# Mutating a nanobody against a cupin barrel protein

The target was a Cupin 2 conserved barrel domain-containing protein from Candidatus Levybacteria bacterium RIFCSPLOWO2_01_FULL_36_13, possibly a single domain of the full protein.

Target sequence: MAERIEKDGVLFAIIHRKDDWAEGLDFITPDELFLQVGTFWYEEGKRCKPHQHIFNKRPNHLTQECNIVLSGSLCVTLYDEGCEFRSVILNAGDLMVMIAGGHGFEILEPDTKIVECKNGPFISVEKDKKPILTYLCGQGAT

Starting nanobody (VHH): DVQLVESGGGLVQPGGSLRLSCAASESNFGRHNYAWYRQGPGEQRELVAVITMSGETKYADSVKGRFTISRDNAKNMVYLLMSNLRPEDTAVYYCNRLGSGPWGQGTQVTVSS

The site lay mostly on target strands, taking in Ser73, Cys75, Thr77, the stretch from Glu84 to Ile89, Asn91 and Glu106. The target's loops added Arg17, Leu108, Glu109 and Cys137. Numbering is sequential along each chain and follows no antibody scheme.

All structures and binding outcomes here were computed, and none was measured. Each candidate was compared with the parent sequence, meaning the best design up to that point.

## M53Y/E56W

In the binder's CDR2, Met53 lay along target residues Glu84 to Ser87. Glu56 formed a salt bridge with the target's Arg17, touched Val88 and hydrogen-bonded to the Ile89 backbone. Making both aromatic was predicted to weaken binding greatly. The candidate could not be placed reliably, perhaps because of the added bulk or the lost charge.

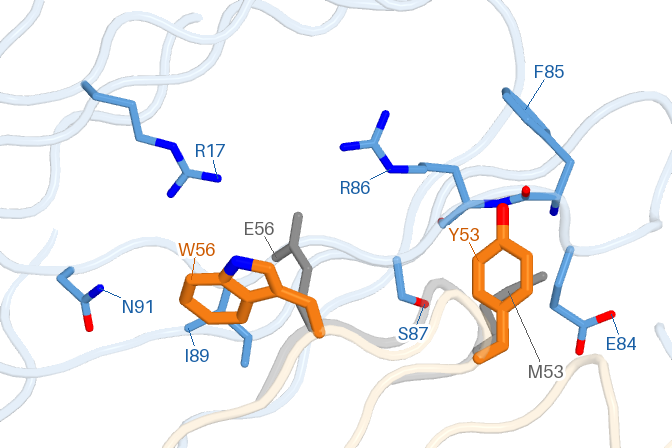
M53Y/E56W overlaid on the earlier design's pose near target Arg17, Glu84 to Ser87 and Ile89, with old side chains gray, new ones orange and target residues blue. In every panel, a dashed line is a polar contact in that particular model; the description keeps to bonds found in a majority of the models.

## R31S/G99S

Arg31 in CDR1 rested against the target's Glu84 and Cys137, while Gly99 in CDR3 only grazed Glu106. With serine at both positions, the candidate scored below the parent sequence. Its pose was uncertain, but removing a long, positive side chain beside Glu84 was a plausible cost.

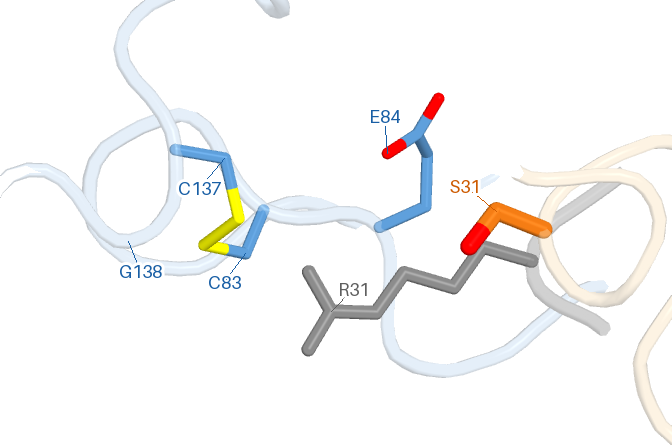
R31S beside target Glu84 and Cys137.

## N33V/S54N/L98Y

The binder's Asn33 hydrogen-bonded to target Thr77 and Ser87, Ser54 bonded to the Ser87 backbone, and Leu98 sat against Cys75, Glu106 and Leu108. Changing all three gave a large predicted loss, with no dependable pose. Valine cannot make asparagine's side-chain hydrogen bonds, and tyrosine may have crowded the leucine's space, though the effects could not be separated.

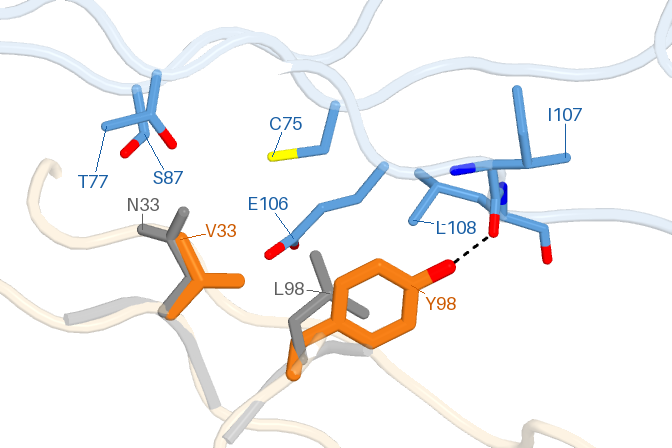
L98Y and N33V near target Cys75, Thr77, Ser87, Glu106 and Leu108.

## L98Q

Here Leu98 alone changed, at its seat on the target's Cys75, Glu106 and Leu108. Glutamine was computed to be strongly unfavorable, and no convincing complex emerged. Since the two side chains are similar in size, the likely problem was a polar amide pressed against the nonpolar Cys75 and Leu108.

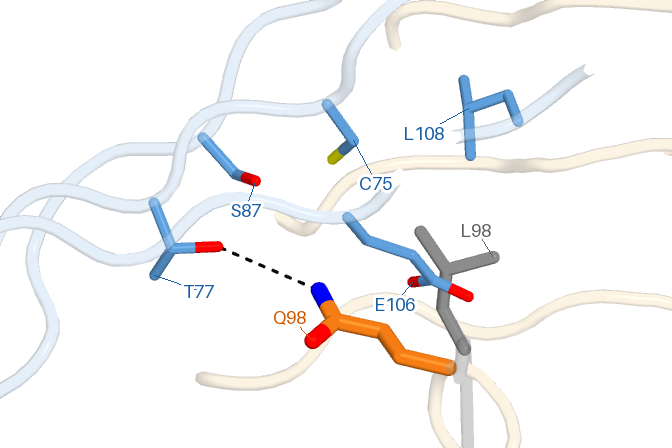
L98Q facing target Cys75, Glu106 and Leu108.

## S54N

The serine that hydrogen-bonded to the target's Ser87 backbone became asparagine, this time on its own. The mutation was expected to enhance affinity and entered the parent sequence. Asn54 kept the backbone bond and also reached target Arg86, although binder Glu56 lost touch with Val88. The slightly longer polar side chain apparently added packing without sacrificing the bond.

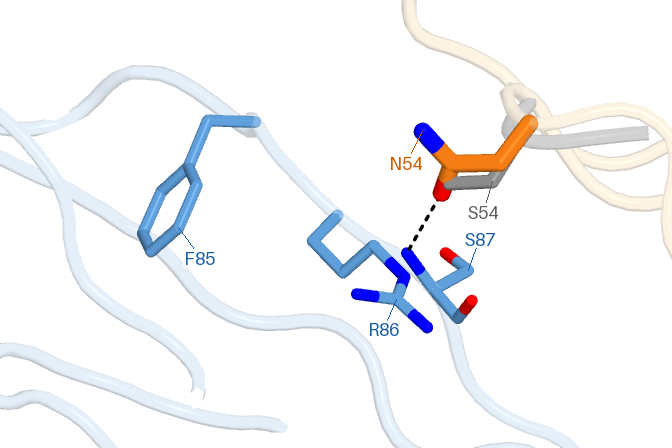
S54N beside target Phe85, Arg86 and Ser87.

## E56D/G99W

Glu56 paired with target Arg17 and met Ile89 through both packing and a backbone hydrogen bond, while Gly99 sat at the fringe near Glu106. This pair of mutations was predicted to weaken binding and was dropped. Asp56 merely brushed Ser87 and Ile89, and Trp99 remained peripheral, though binder Val50 picked up target Leu108. Aspartate kept the charge but was probably too short to reach glutamate's partners.

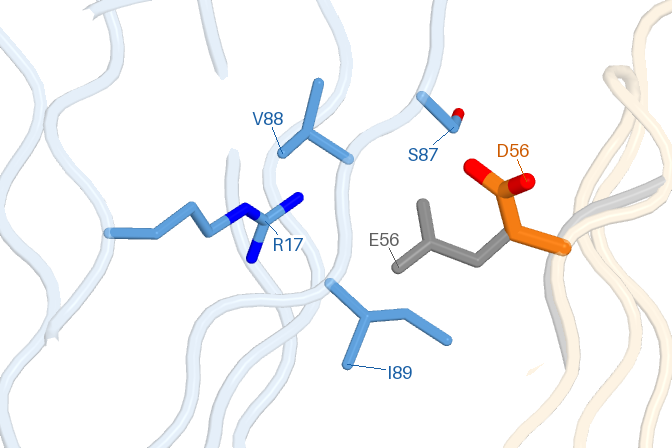
E56D near target Arg17, Ser87 and Ile89.

## H32K/K58W/G101S

The binder's His32 only skimmed target Glu84, and Gly101 had no persistent partner. Lys58 touched Ile89, hydrogen-bonded to Asn91 and formed a salt bridge with Glu109. The candidate scored above the parent sequence, and all three mutations were carried forward.

Lys32 now formed a salt bridge with Glu84. Trp58 spread across Ser73, Ile89, Leu108 and Glu109 and hydrogen-bonded to Ser73, while Ser101 still made no lasting contact. Elsewhere, binder Glu56 gained a salt bridge to Arg86 but stopped packing against Ile89, and Arg31 left Cys137. The new charge pairs and the broad aromatic contact could each have helped.

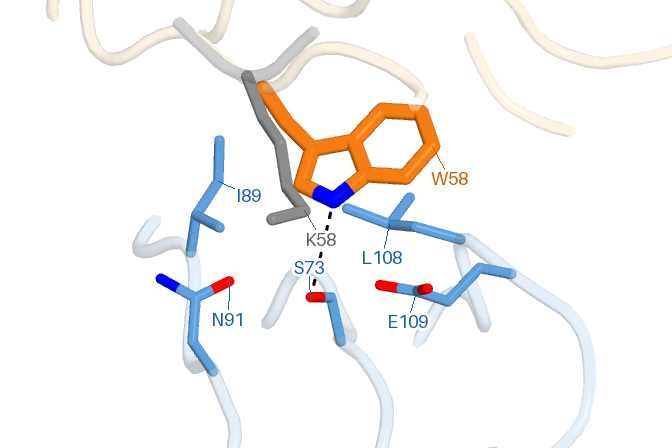
K58W among target Ser73, Ile89, Asn91, Leu108 and Glu109.

## M53T/L98I

Met53 covered the target strand from Glu84 to Ser87, and Leu98 met Cys75, Glu106 and Leu108. Substituting β-branched residues at both was expected to reduce affinity sharply. No trustworthy pose was found. Threonine lacks methionine's reach and isoleucine carries its bulk closer to the backbone than leucine does, so either could have spoiled the fit.

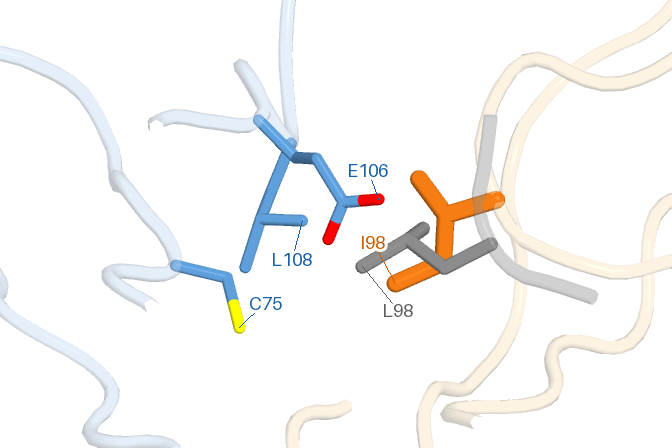
L98I against target Cys75, Glu106 and Leu108.

## G55L/G99D

Binder Gly55 had no regular contact with the target, and Gly99 hardly met Glu106. Replacing both glycines produced a predicted gain, and this became the parent sequence. Neither Leu55 nor Asp99 added a direct contact, but binder Arg31 now lay against target Glu84 and formed a salt bridge with it. A change in loop shape or flexibility might have been responsible, though the contacts did not show how.

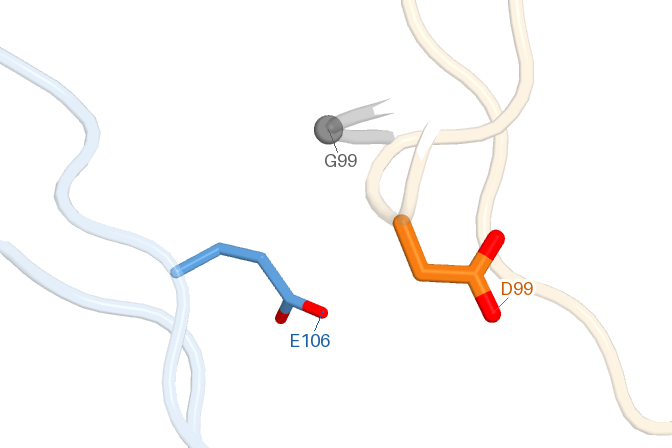
G99D near target Glu106.

## N54Y

Asn54 leaned on the target's Arg86 and hydrogen-bonded to the Ser87 backbone. With tyrosine there, the candidate scored far below the parent sequence and had no well-defined pose. Serine and asparagine had both made that bond, which suggested that the position needed a small side chain with its polar group close to the main chain.

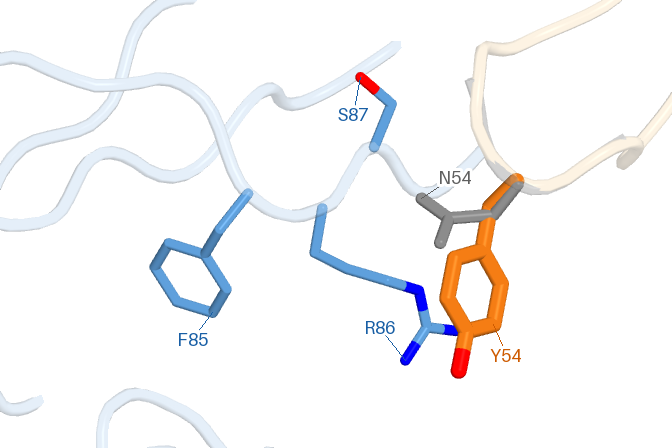
N54Y beside target Phe85, Arg86 and Ser87.

## T57I/W58K

Thr57 made only glancing contact with target Ile89, whereas Trp58 covered Ser73, Ile89, Leu108 and Glu109. Introducing isoleucine and restoring the original lysine was computed to be unfavorable. Ile57 stayed marginal. Lys58 recovered its bonds to Asn91 and Glu109 but lacked the Leu108 contact and the Ser73 hydrogen bond. The ring seemed to suit this patch better than the charge, although T57I may have contributed.

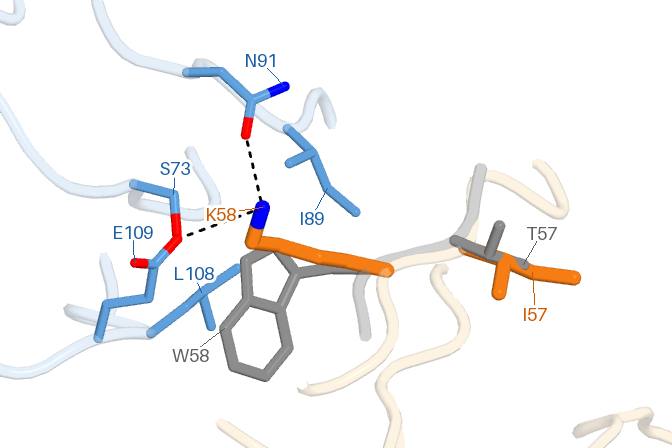
W58K and T57I near target Ser73, Ile89, Asn91, Leu108 and Glu109.

## V50Y/L98K

Binder residues Val50 and Leu98 both touched the target's Leu108, with Leu98 also meeting Cys75 and Glu106. These mutations brought a large predicted loss and left the binding mode unresolved. Lysine might have been expected to pair with Glu106, but a charge against the nonpolar part of this patch was probably costly, and tyrosine may have been too large for valine's place.

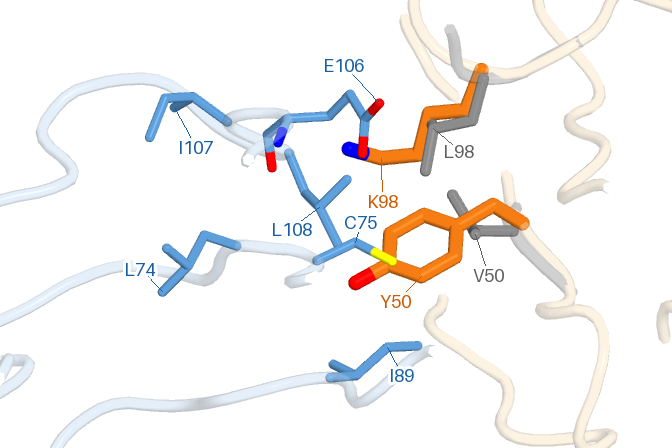
L98K and V50Y overlaid on the earlier design's pose near target Cys75, Ile89, Glu106 and Leu108.

## T52I

Thr52 in CDR2 nestled against the target's Ser87 and Ile89. Isoleucine was predicted to weaken binding. It kept those contacts and added Val88, but binder Met53 lost Phe85 and Arg31 lost its hold on Glu84. The larger side chain probably shifted the binder enough to cost more than it gained locally.

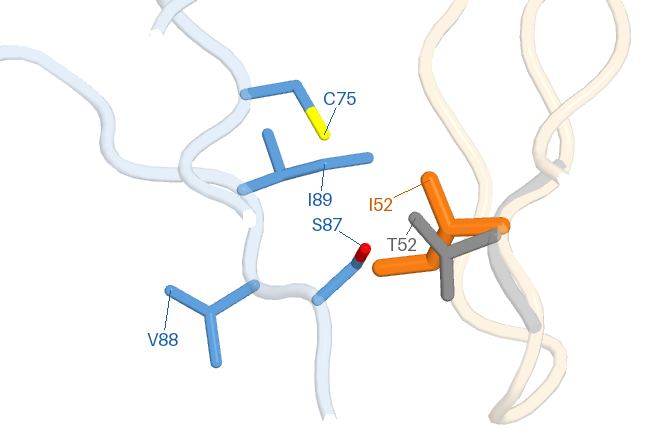
T52I against target Ser87, Val88 and Ile89.

## W58F

Trp58 hydrogen-bonded to target Ser73 while covering it along with Ile89, Leu108 and Glu109. Phenylalanine scored about level with it, and the parent sequence kept tryptophan. Phe58 gave up the hydrogen bond and Ile89 but still lay against Ser73, Leu108 and Glu109. Aromatic packing therefore appeared to matter more than the indole's hydrogen bond.

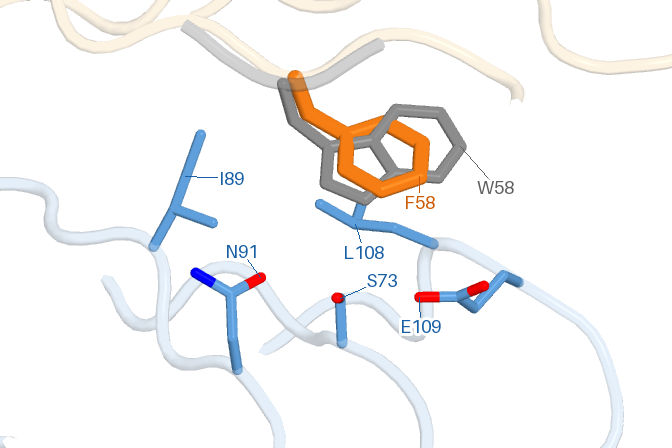
W58F among target Ser73, Ile89, Leu108 and Glu109.

## N54D/T57I/D99S

Asn54 contacted target Arg86 and the Ser87 backbone, while Thr57 and Asp99 lay just within reach of Ile89 and Glu106, respectively. Together, the mutations were expected to reduce affinity.

Asp54 kept asparagine's contacts and added a salt bridge to Arg86, Trp58 gained a hydrogen bond to Glu109, and Ile57 and Ser99 remained peripheral. However, binder Arg31 lost Glu84, and binder Asp61 came close to the like-charged target Glu109. Those changes may have outweighed the new bonds, but no single mutation could be blamed.

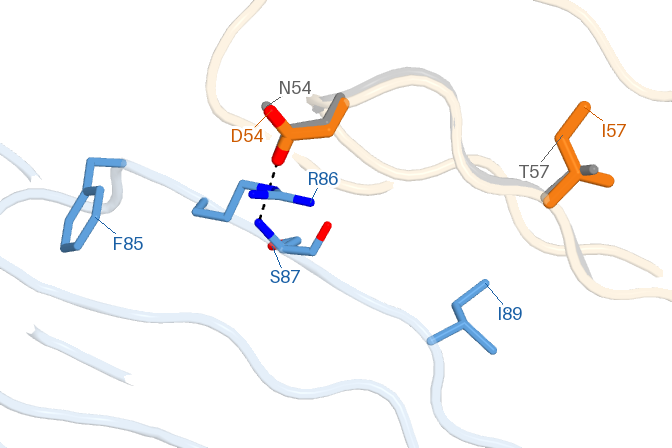
N54D and T57I near target Arg86, Ser87 and Ile89.

## M53H/T57M

Met53 ran along the target's Glu84, Phe85, Arg86 and Ser87, and Thr57 brushed Ile89. This candidate scored well below the parent sequence. His53 touched Arg86 and hydrogen-bonded to Ser87 but no longer reached Glu84 or Phe85, and binder Arg31 also let go of Glu84. Met57 added little. A short, rigid ring probably could not follow the strand as methionine had.

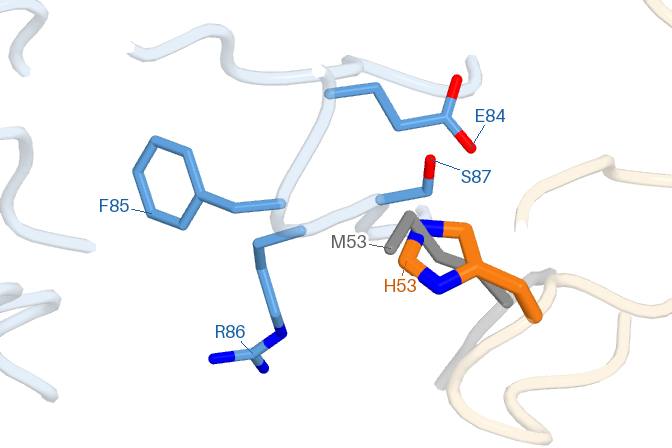
M53H along target Glu84 to Ser87.

## R31K/L98I

Arg31 lay against target Glu84 in a salt bridge, and Leu98 contacted Cys75, Glu106 and Leu108. Both substitutions were chemically conservative, yet together they were computed to be highly unfavorable. Lys31 made only a hydrogen bond to the Glu84 backbone, and Ile98 lost Leu108. Preserving charge and hydrophobicity was apparently not enough when the shapes changed.

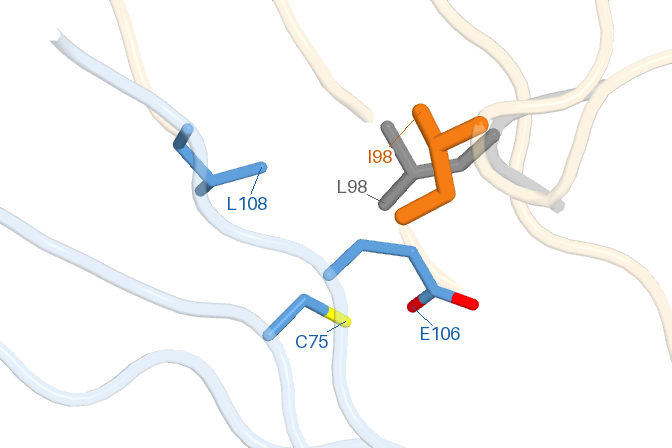
L98I near target Cys75, Glu106 and Leu108.

## V50I/T52I

Val50 touched the target's Leu108, and Thr52 sat against Ser87 and Ile89. Isoleucine at both was predicted to weaken binding severely, and the complex could not be modelled with confidence. T52I alone had already been a predicted loss, and enlarging Val50 as well may have compounded the crowding.

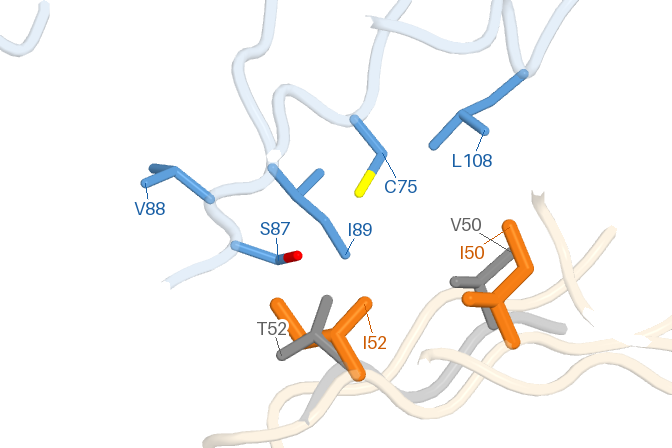
T52I and V50I near target Ser87, Val88, Ile89 and Leu108.

## The final design

The best design was the G55L/G99D candidate, which carried H32K/S54N/G55L/K58W/G99D/G101S relative to the start. It scored far above the starting nanobody, and its interface was predicted with confidence.

Final sequence: DVQLVESGGGLVQPGGSLRLSCAASESNFGRKNYAWYRQGPGEQRELVAVITMNLETWYADSVKGRFTISRDNAKNMVYLLMSNLRPEDTAVYYCNRLDSSPWGQGTQVTVSS

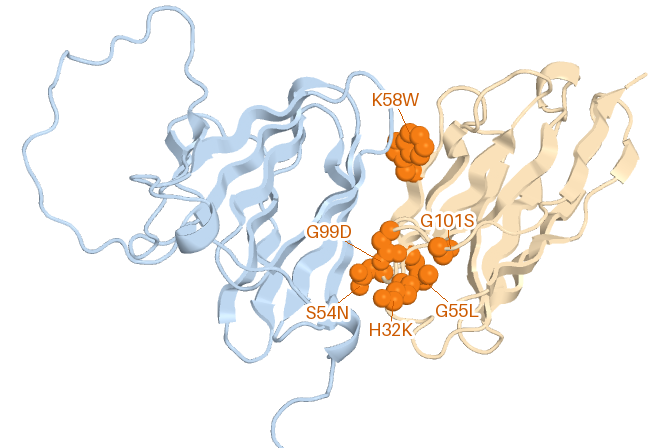
The final complex, with the target pale blue, the binder pale orange and side chains that differ from the start as orange spheres.

## What the predictions favored at this site

Along the target's Glu84 to Ile89 strand, the predictions favored a close-fitting CDR2: compact Thr52, long and flexible Met53, small polar Asn54, and a glutamate at 56 able to reach Arg17 and Arg86. From CDR1, Arg31 and Lys32 supplied positive charge to target Glu84, and Asn33 hydrogen-bonded to Thr77 and Ser87.

Around target Leu108, they favored nonpolar packing from binder Leu47, Val50 and Leu98, together with an aromatic ring at 58, either tryptophan or phenylalanine. Every candidate that replaced Leu98 was a large predicted loss, though only glutamine was tried alone. Binder positions 55, 57, 99 and 101 made little direct contact, so any influence was probably indirect.

The predictions argued against extra bulk at binder positions 50 and 52, a large ring at 54, polarity at 98, and shorter side chains at 53 and 56, with the caution that several of these were tested only in combination. New local contacts did not ensure a predicted gain, particularly when Arg31 lost Glu84 at the same time.